# Nanobody substitutions against an archaeal DUF86 domain-containing protein

Target, a DUF86 domain-containing protein from Archaea: MKRKFRLFLKDILDNGEKIHLFIGSMGYDDFCRDEKTIYAVARCLEIIGESVAYIPEEFRKEHPTVPWSDLKSFRNQVIHKYWNLDLEILWDIIQNYIDPLKEEIGKILDEEE

Starting nanobody, numbered sequentially along the chain: QVQLVESGGGLVQAGGSLRLSCAASGIDVKYSSMAWYRQDPGKQRALVARIYTRMPPIYDDSVKGRFTISRDNAKNTVHLQMNSLKPEDTAVYYCNAIDADGTEEYWGQGTQVTVSS

All complexes here are computed models, and all binding outcomes are predictions rather than measurements.

## The loops around target Ser69 and Asp70

Trial 1. The Ala100→Leu variant, altered in CDR3, is a far weaker predicted binder than the starting design, which remains the baseline. Binder Ala100 makes a backbone-to-backbone hydrogen bond with target Ser69. With leucine, the model finds no reliable placement for the nanobody, perhaps because so close an approach leaves little room for bulk.

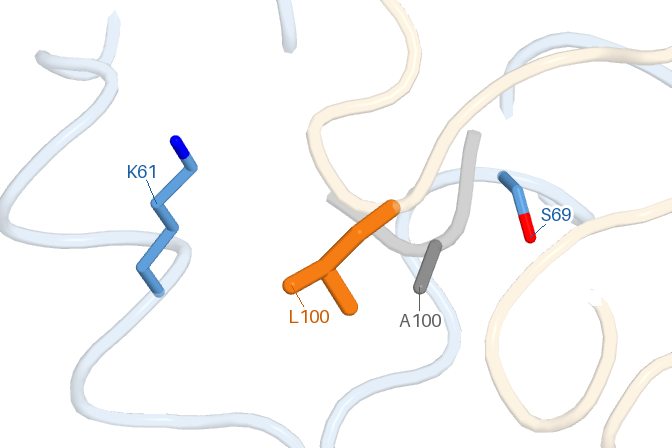
Ala100→Leu near target Lys61 and Ser69, with the old side chain gray, the new one orange and target residues blue. Dashes in these pictures mark polar contacts in a single prediction; the discussion ignores those that don't recur across predictions.

Trial 2. Versus the baseline, Tyr52→Phe in CDR2 is predicted to bind better. Tyrosine rests against target Asp70, and phenylalanine keeps that contact while adding target Phe74. Removing the hydroxyl plausibly suits this aromatic neighbor. Elsewhere, binder Ser33 gains a hydrogen bond to target Ser73, and binder Ile58 meets target Gln77. Phe52 joins the baseline.

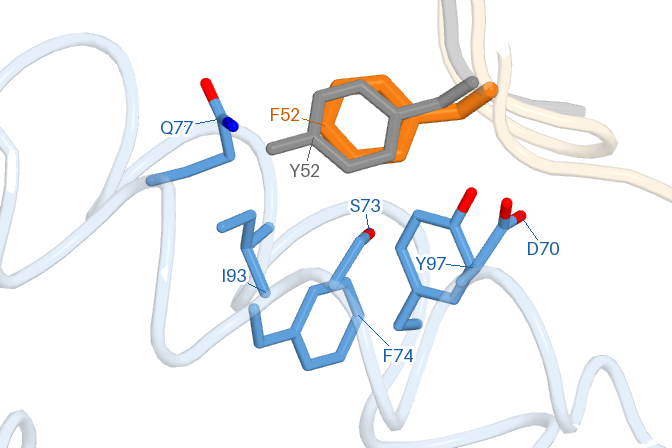
Tyr52→Phe with target Asp70, Ser73 and Phe74.

Trial 3. Relative to the baseline, Ser33→Arg in CDR1 probably binds much worse, according to the model. The small serine sits against target Ser69 and hydrogen-bonds to its backbone and to Ser73. The arginine variant has no dependable docking, suggesting that a long, charged side chain cannot fit here.

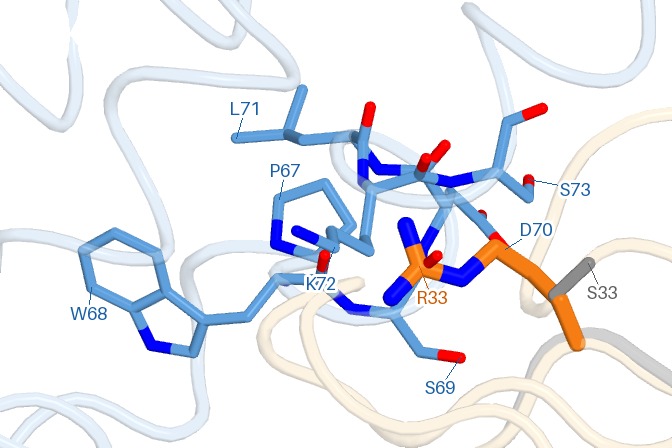
Ser33→Arg, overlaid on the baseline pose, with target Ser69, Asp70 and Ser73.

Trial 4. Basically, Ile98→Ser in CDR3 pushes predicted binding downward. Isoleucine lies across target Ser69, Lys72 and Ser73. Serine keeps the backbone hydrogen bond to Ser69 and adds a bond to Ser73, but gives up the packing. Backbone bonds from binder Arg54 to target Asp70 and binder Ala100 to target Ser69 also disappear. Nonpolar coverage seems worth more than the new polar contact.

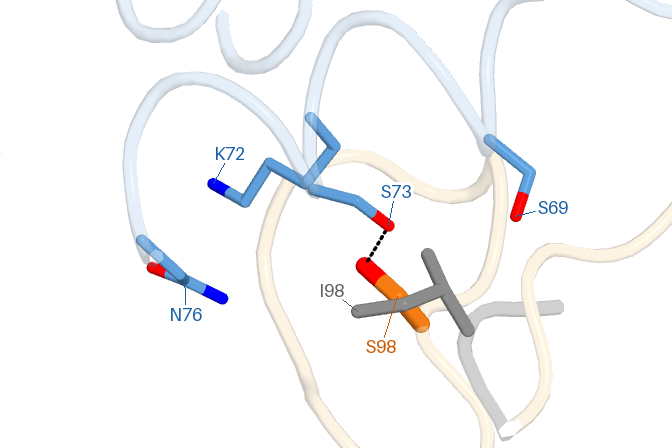
Ile98→Ser with target Ser69, Lys72 and Ser73.

## CDR2 and CDR3 along the helical face

Trial 5. Arg54→Leu + Gly102→Asp is likely a large setback, by prediction. Binder Arg54 in CDR2 contacts target Pro67 and Tyr97, hydrogen-bonds to the Thr65 backbone and forms a salt bridge with Glu104. Binder Gly102 in CDR3 only grazes the surface around target Trp68. The variant has no trustworthy pose, and this trial cannot separate the two substitutions.

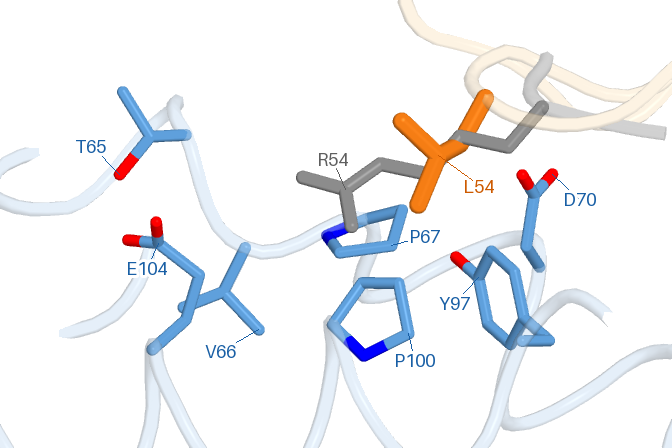
Arg54→Leu with target Thr65, Pro67, Tyr97 and Glu104.

Trial 6. Met55→Phe + Asp101→Thr — predicted call: far better. Binder Met55 touches target Asp92, Ile93 and Tyr97. Phenylalanine leaves Asp92 to binder Pro56 and reaches target Asp70 and Phe74, filling out a largely hydrophobic cluster. Threonine at binder position 101 removes a negative charge beside target Glu57, keeps the backbone bond to target Arg60 and adds packing there. Either substitution could supply the gain, and both are carried forward.

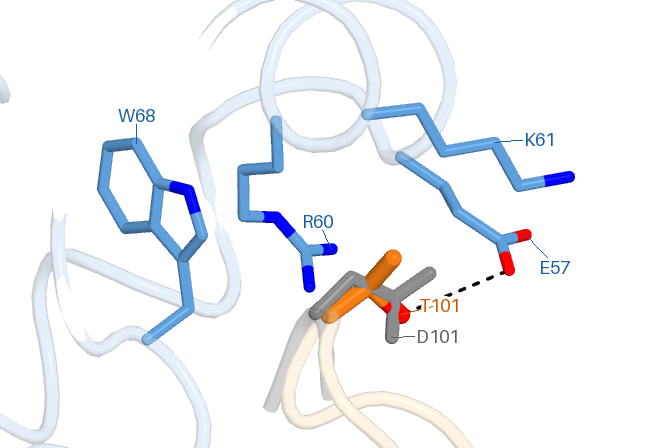
Asp101→Thr with target Glu57, Arg60 and Lys61.

Trial 7. The Thr53→Arg + Ile98→Val variant is expected to be a much weaker binder than the baseline. Binder Thr53 hydrogen-bonds to target Asp70 through backbone and side chain, while binder Ile98 covers target Ser69 and Ser73. No convincing complex emerges. One possibility is that the new arginine crowds or repels the binder's own Arg54.

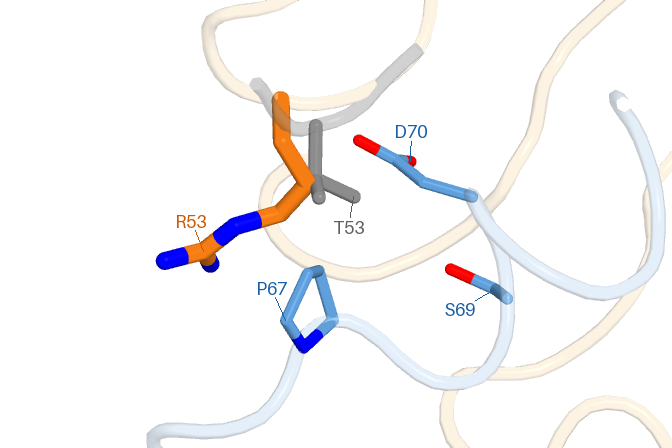
Thr53→Arg, overlaid on the baseline pose, with target Pro67, Ser69 and Asp70.

Trial 8. Versus the baseline, Ser33→Thr + Ile98→Leu + Gly102→Tyr binds far worse in the model. Binder Thr33 hydrogen-bonds to target Ser69 and Asp70 instead of Ser73. Leu98 only brushes the target serines that isoleucine covers, and Tyr102 leans on target Lys72. Binder Arg50 also leaves target Ser73. Looser packing around these serines may explain the drop, but no single substitution can be blamed.

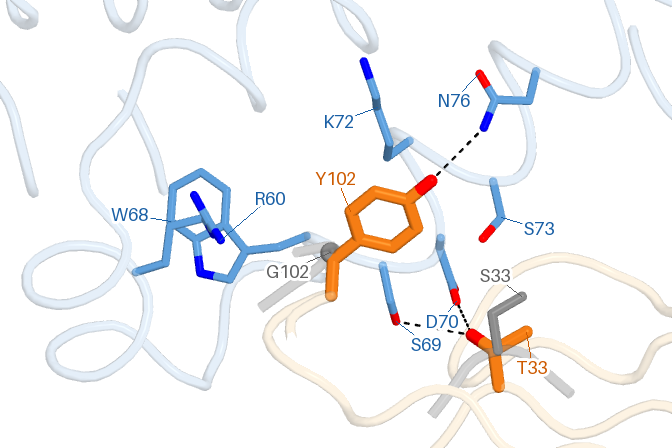
Gly102→Tyr and Ser33→Thr with target Ser69, Asp70, Lys72 and Ser73.

## The patch around target Pro67 and Tyr97

Trial 9. Relative to the baseline, Thr53→Arg + Arg54→Leu + Ile98→Val probably binds about the same, as modeled, and is not kept. Binder Arg53 trades threonine's side-chain bond to target Asp70 for one to the target Pro64 backbone. Leu54 stays against target Pro67 and Tyr97, and Val98 preserves isoleucine's contacts. Only Leu54 distinguishes this variant from trial 7, supporting the idea that adjacent arginines are unfavorable.

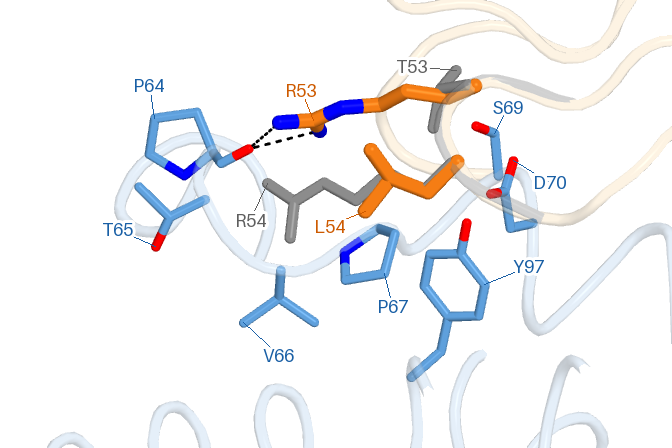
Arg54→Leu and Thr53→Arg with target Pro64, Pro67, Asp70 and Tyr97.

Trial 10. Basically, Arg54→Leu alone leaves predicted binding where it is, and the baseline stands. Leucine loses the hydrogen bond to the target Thr65 backbone, retains contact with target Pro67 and Tyr97, and gains a backbone bond to Tyr97. The position apparently needs nonpolar bulk more than charge. This casts suspicion on Gly102→Asp in trial 5, although that baseline differs.

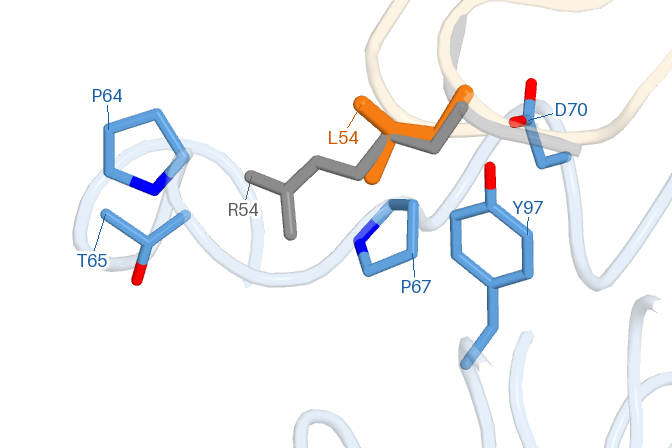
Arg54→Leu with target Thr65, Pro67 and Tyr97.

## Target Phe74 and the surrounding surface

Trial 11. Phe52→His + Phe55→Leu is likely a major setback for predicted binding. Both binder phenylalanines contact target Asp70 and Phe74, with Phe55 extending to target Ile93 and Tyr97. The variant cannot be placed with confidence. A more polar ring and a smaller aliphatic side chain probably fill this site poorly, though their separate costs are unknown.

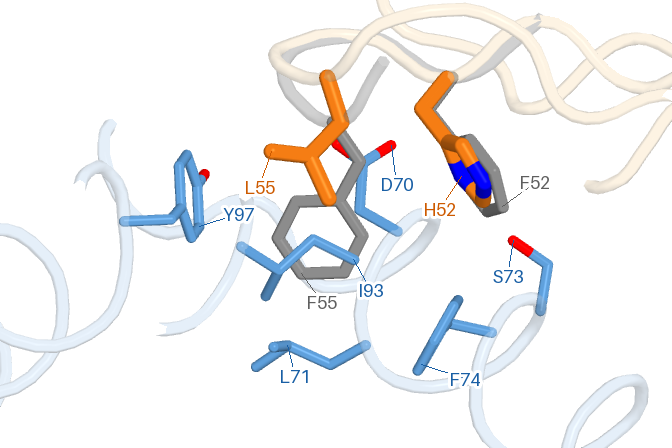
Phe55→Leu and Phe52→His, overlaid on the baseline pose, with target Phe74, Ile93 and Tyr97.

Trial 12. Arg50→Leu in CDR2 — predicted call: no real difference. Arginine touches target Ser73, whereas leucine touches target Gln77. Binder Ile58 shifts from Gln77 to target Phe74, and binder Ser33 swaps its bond to target Ser73 for bonds to Ser69 and Asp70. These exchanges appear to balance, and Arg50 stays.

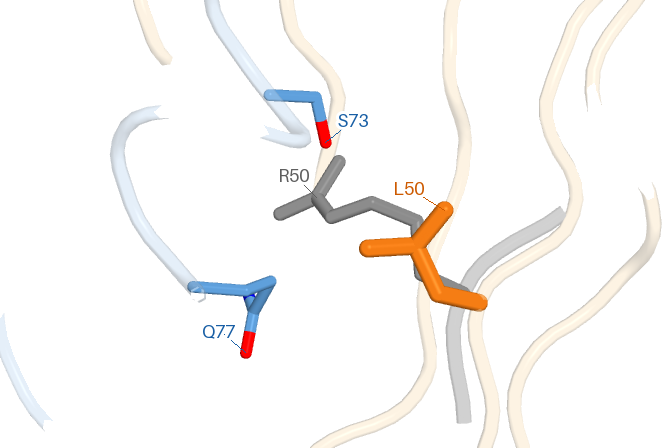
Arg50→Leu with target Ser73 and Gln77.

Trial 13. The Ser32→Thr + Pro56→Met + Gly102→Tyr variant is computed to be a far weaker binder than the baseline. Binder position 32 skims target Ser69 either way. Met56 keeps proline's contacts with target Ile89 and Asp92 but misses Ile93, and Tyr102 makes only glancing contact. Binder Asp60 loses a salt bridge to target Lys81, and CDR3 loses packing at target Glu57 and Arg60. Replacing proline and glycine may reshape both loops.

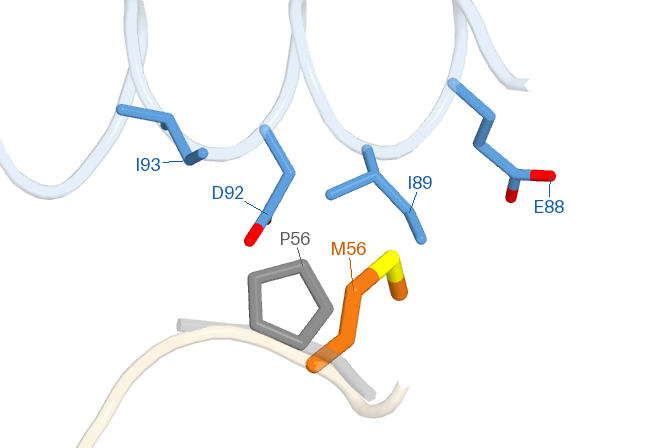
Pro56→Met with target Ile89, Asp92 and Ile93.

## The loops facing target Pro64 to Asp70

Trial 14. Versus the baseline, Arg50→Leu + Arg54→Tyr + Asp99→Leu is predicted to bind much worse. Binder Leu50 again moves to target Gln77. Tyr54 keeps arginine's packing and hydrogen-bonds to the backbone of target Pro64 instead of Thr65. Leu99 removes a like charge near target Glu57 but scarcely reaches the target, and binder Thr101 loses contact with Glu57. Since Leu50 alone is neutral, the other substitutions or the combination are suspect, but the contacts do not explain so large a loss.

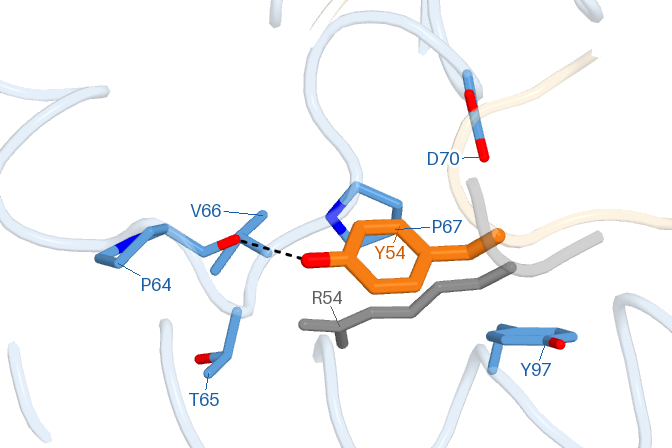
Arg54→Tyr with target Pro64, Thr65, Pro67 and Tyr97.

Trial 15. Relative to the baseline, Tyr31→Thr + Thr53→Arg + Arg54→Leu probably binds better, the model suggests. Binder Tyr31 in CDR1 hardly meets target Ser69, while Thr31 hydrogen-bonds to it through the backbone. Arg53 gives up threonine's side-chain bond to target Asp70 and reaches the backbone of target Pro64 and Val66. Leu54 covers target Pro67 and Tyr97. Comparison with trial 9 hints that Thr31 helps, but position 98 also differs. All three substitutions enter the baseline.

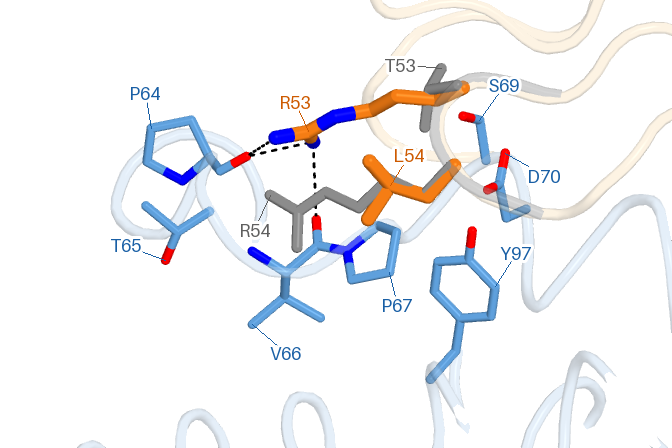
Arg54→Leu and Thr53→Arg with target Pro64, Val66, Pro67 and Tyr97.

Trial 16. Basically, Leu54→Gly pushes predicted binding sharply downward. Binder Leu54 rests on target Pro67 and Tyr97, with backbone bonds to Asp70 and Tyr97. Glycine yields no credible pose, probably because it removes the packing and loosens the loop that presents those bonds.

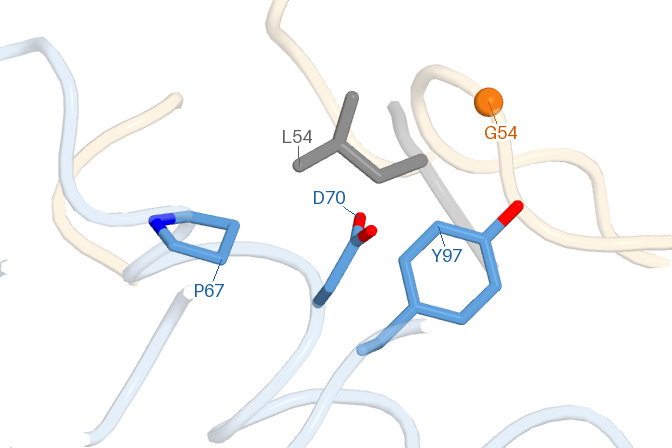
Leu54→Gly, overlaid on the baseline pose, with target Pro67, Asp70 and Tyr97.

## What the target favors

The best design comes from trial 15 and carries Tyr31→Thr + Tyr52→Phe + Thr53→Arg + Arg54→Leu + Met55→Phe + Asp101→Thr. It is predicted to bind far better than the start, with a confidently modeled interface.

Final sequence: QVQLVESGGGLVQAGGSLRLSCAASGIDVKTSSMAWYRQDPGKQRALVARIFRLFPPIYDDSVKGRFTISRDNAKNTVHLQMNSLKPEDTAVYYCNAIDATGTEEYWGQGTQVTVSS

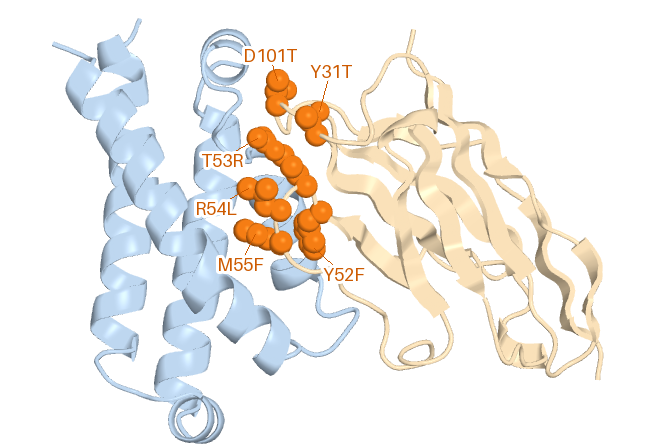
The final complex, with the target pale blue, the binder pale orange and side chains that differ from the start as orange spheres.

The predictions favor a CDR2 built around hydrophobic contact: phenylalanines at binder positions 52 and 55 against target Phe74, and a substantial side chain such as leucine at 54 against target Pro67 and Tyr97. The backbone of binder residues 53 to 55 hydrogen-bonds to target Asp70. Arginine suits position 53 when 54 is leucine.

Around target Ser69 and Ser73, the models favor small residues at binder positions 33 and 100 and a nonpolar, beta-branched one at 98. Threonines at 31 and 101 accompany predicted gains, though neither is tested alone, and position 50 tolerates arginine or leucine.

The predictions argue against bulk at 33 or 100, serine at 98, glycine at 54, paired arginines at 53 and 54, and giving up both phenylalanines. Binder Pro56 and Gly102 are best retained, on weaker evidence, since their replacements fare poorly but always come with other substitutions.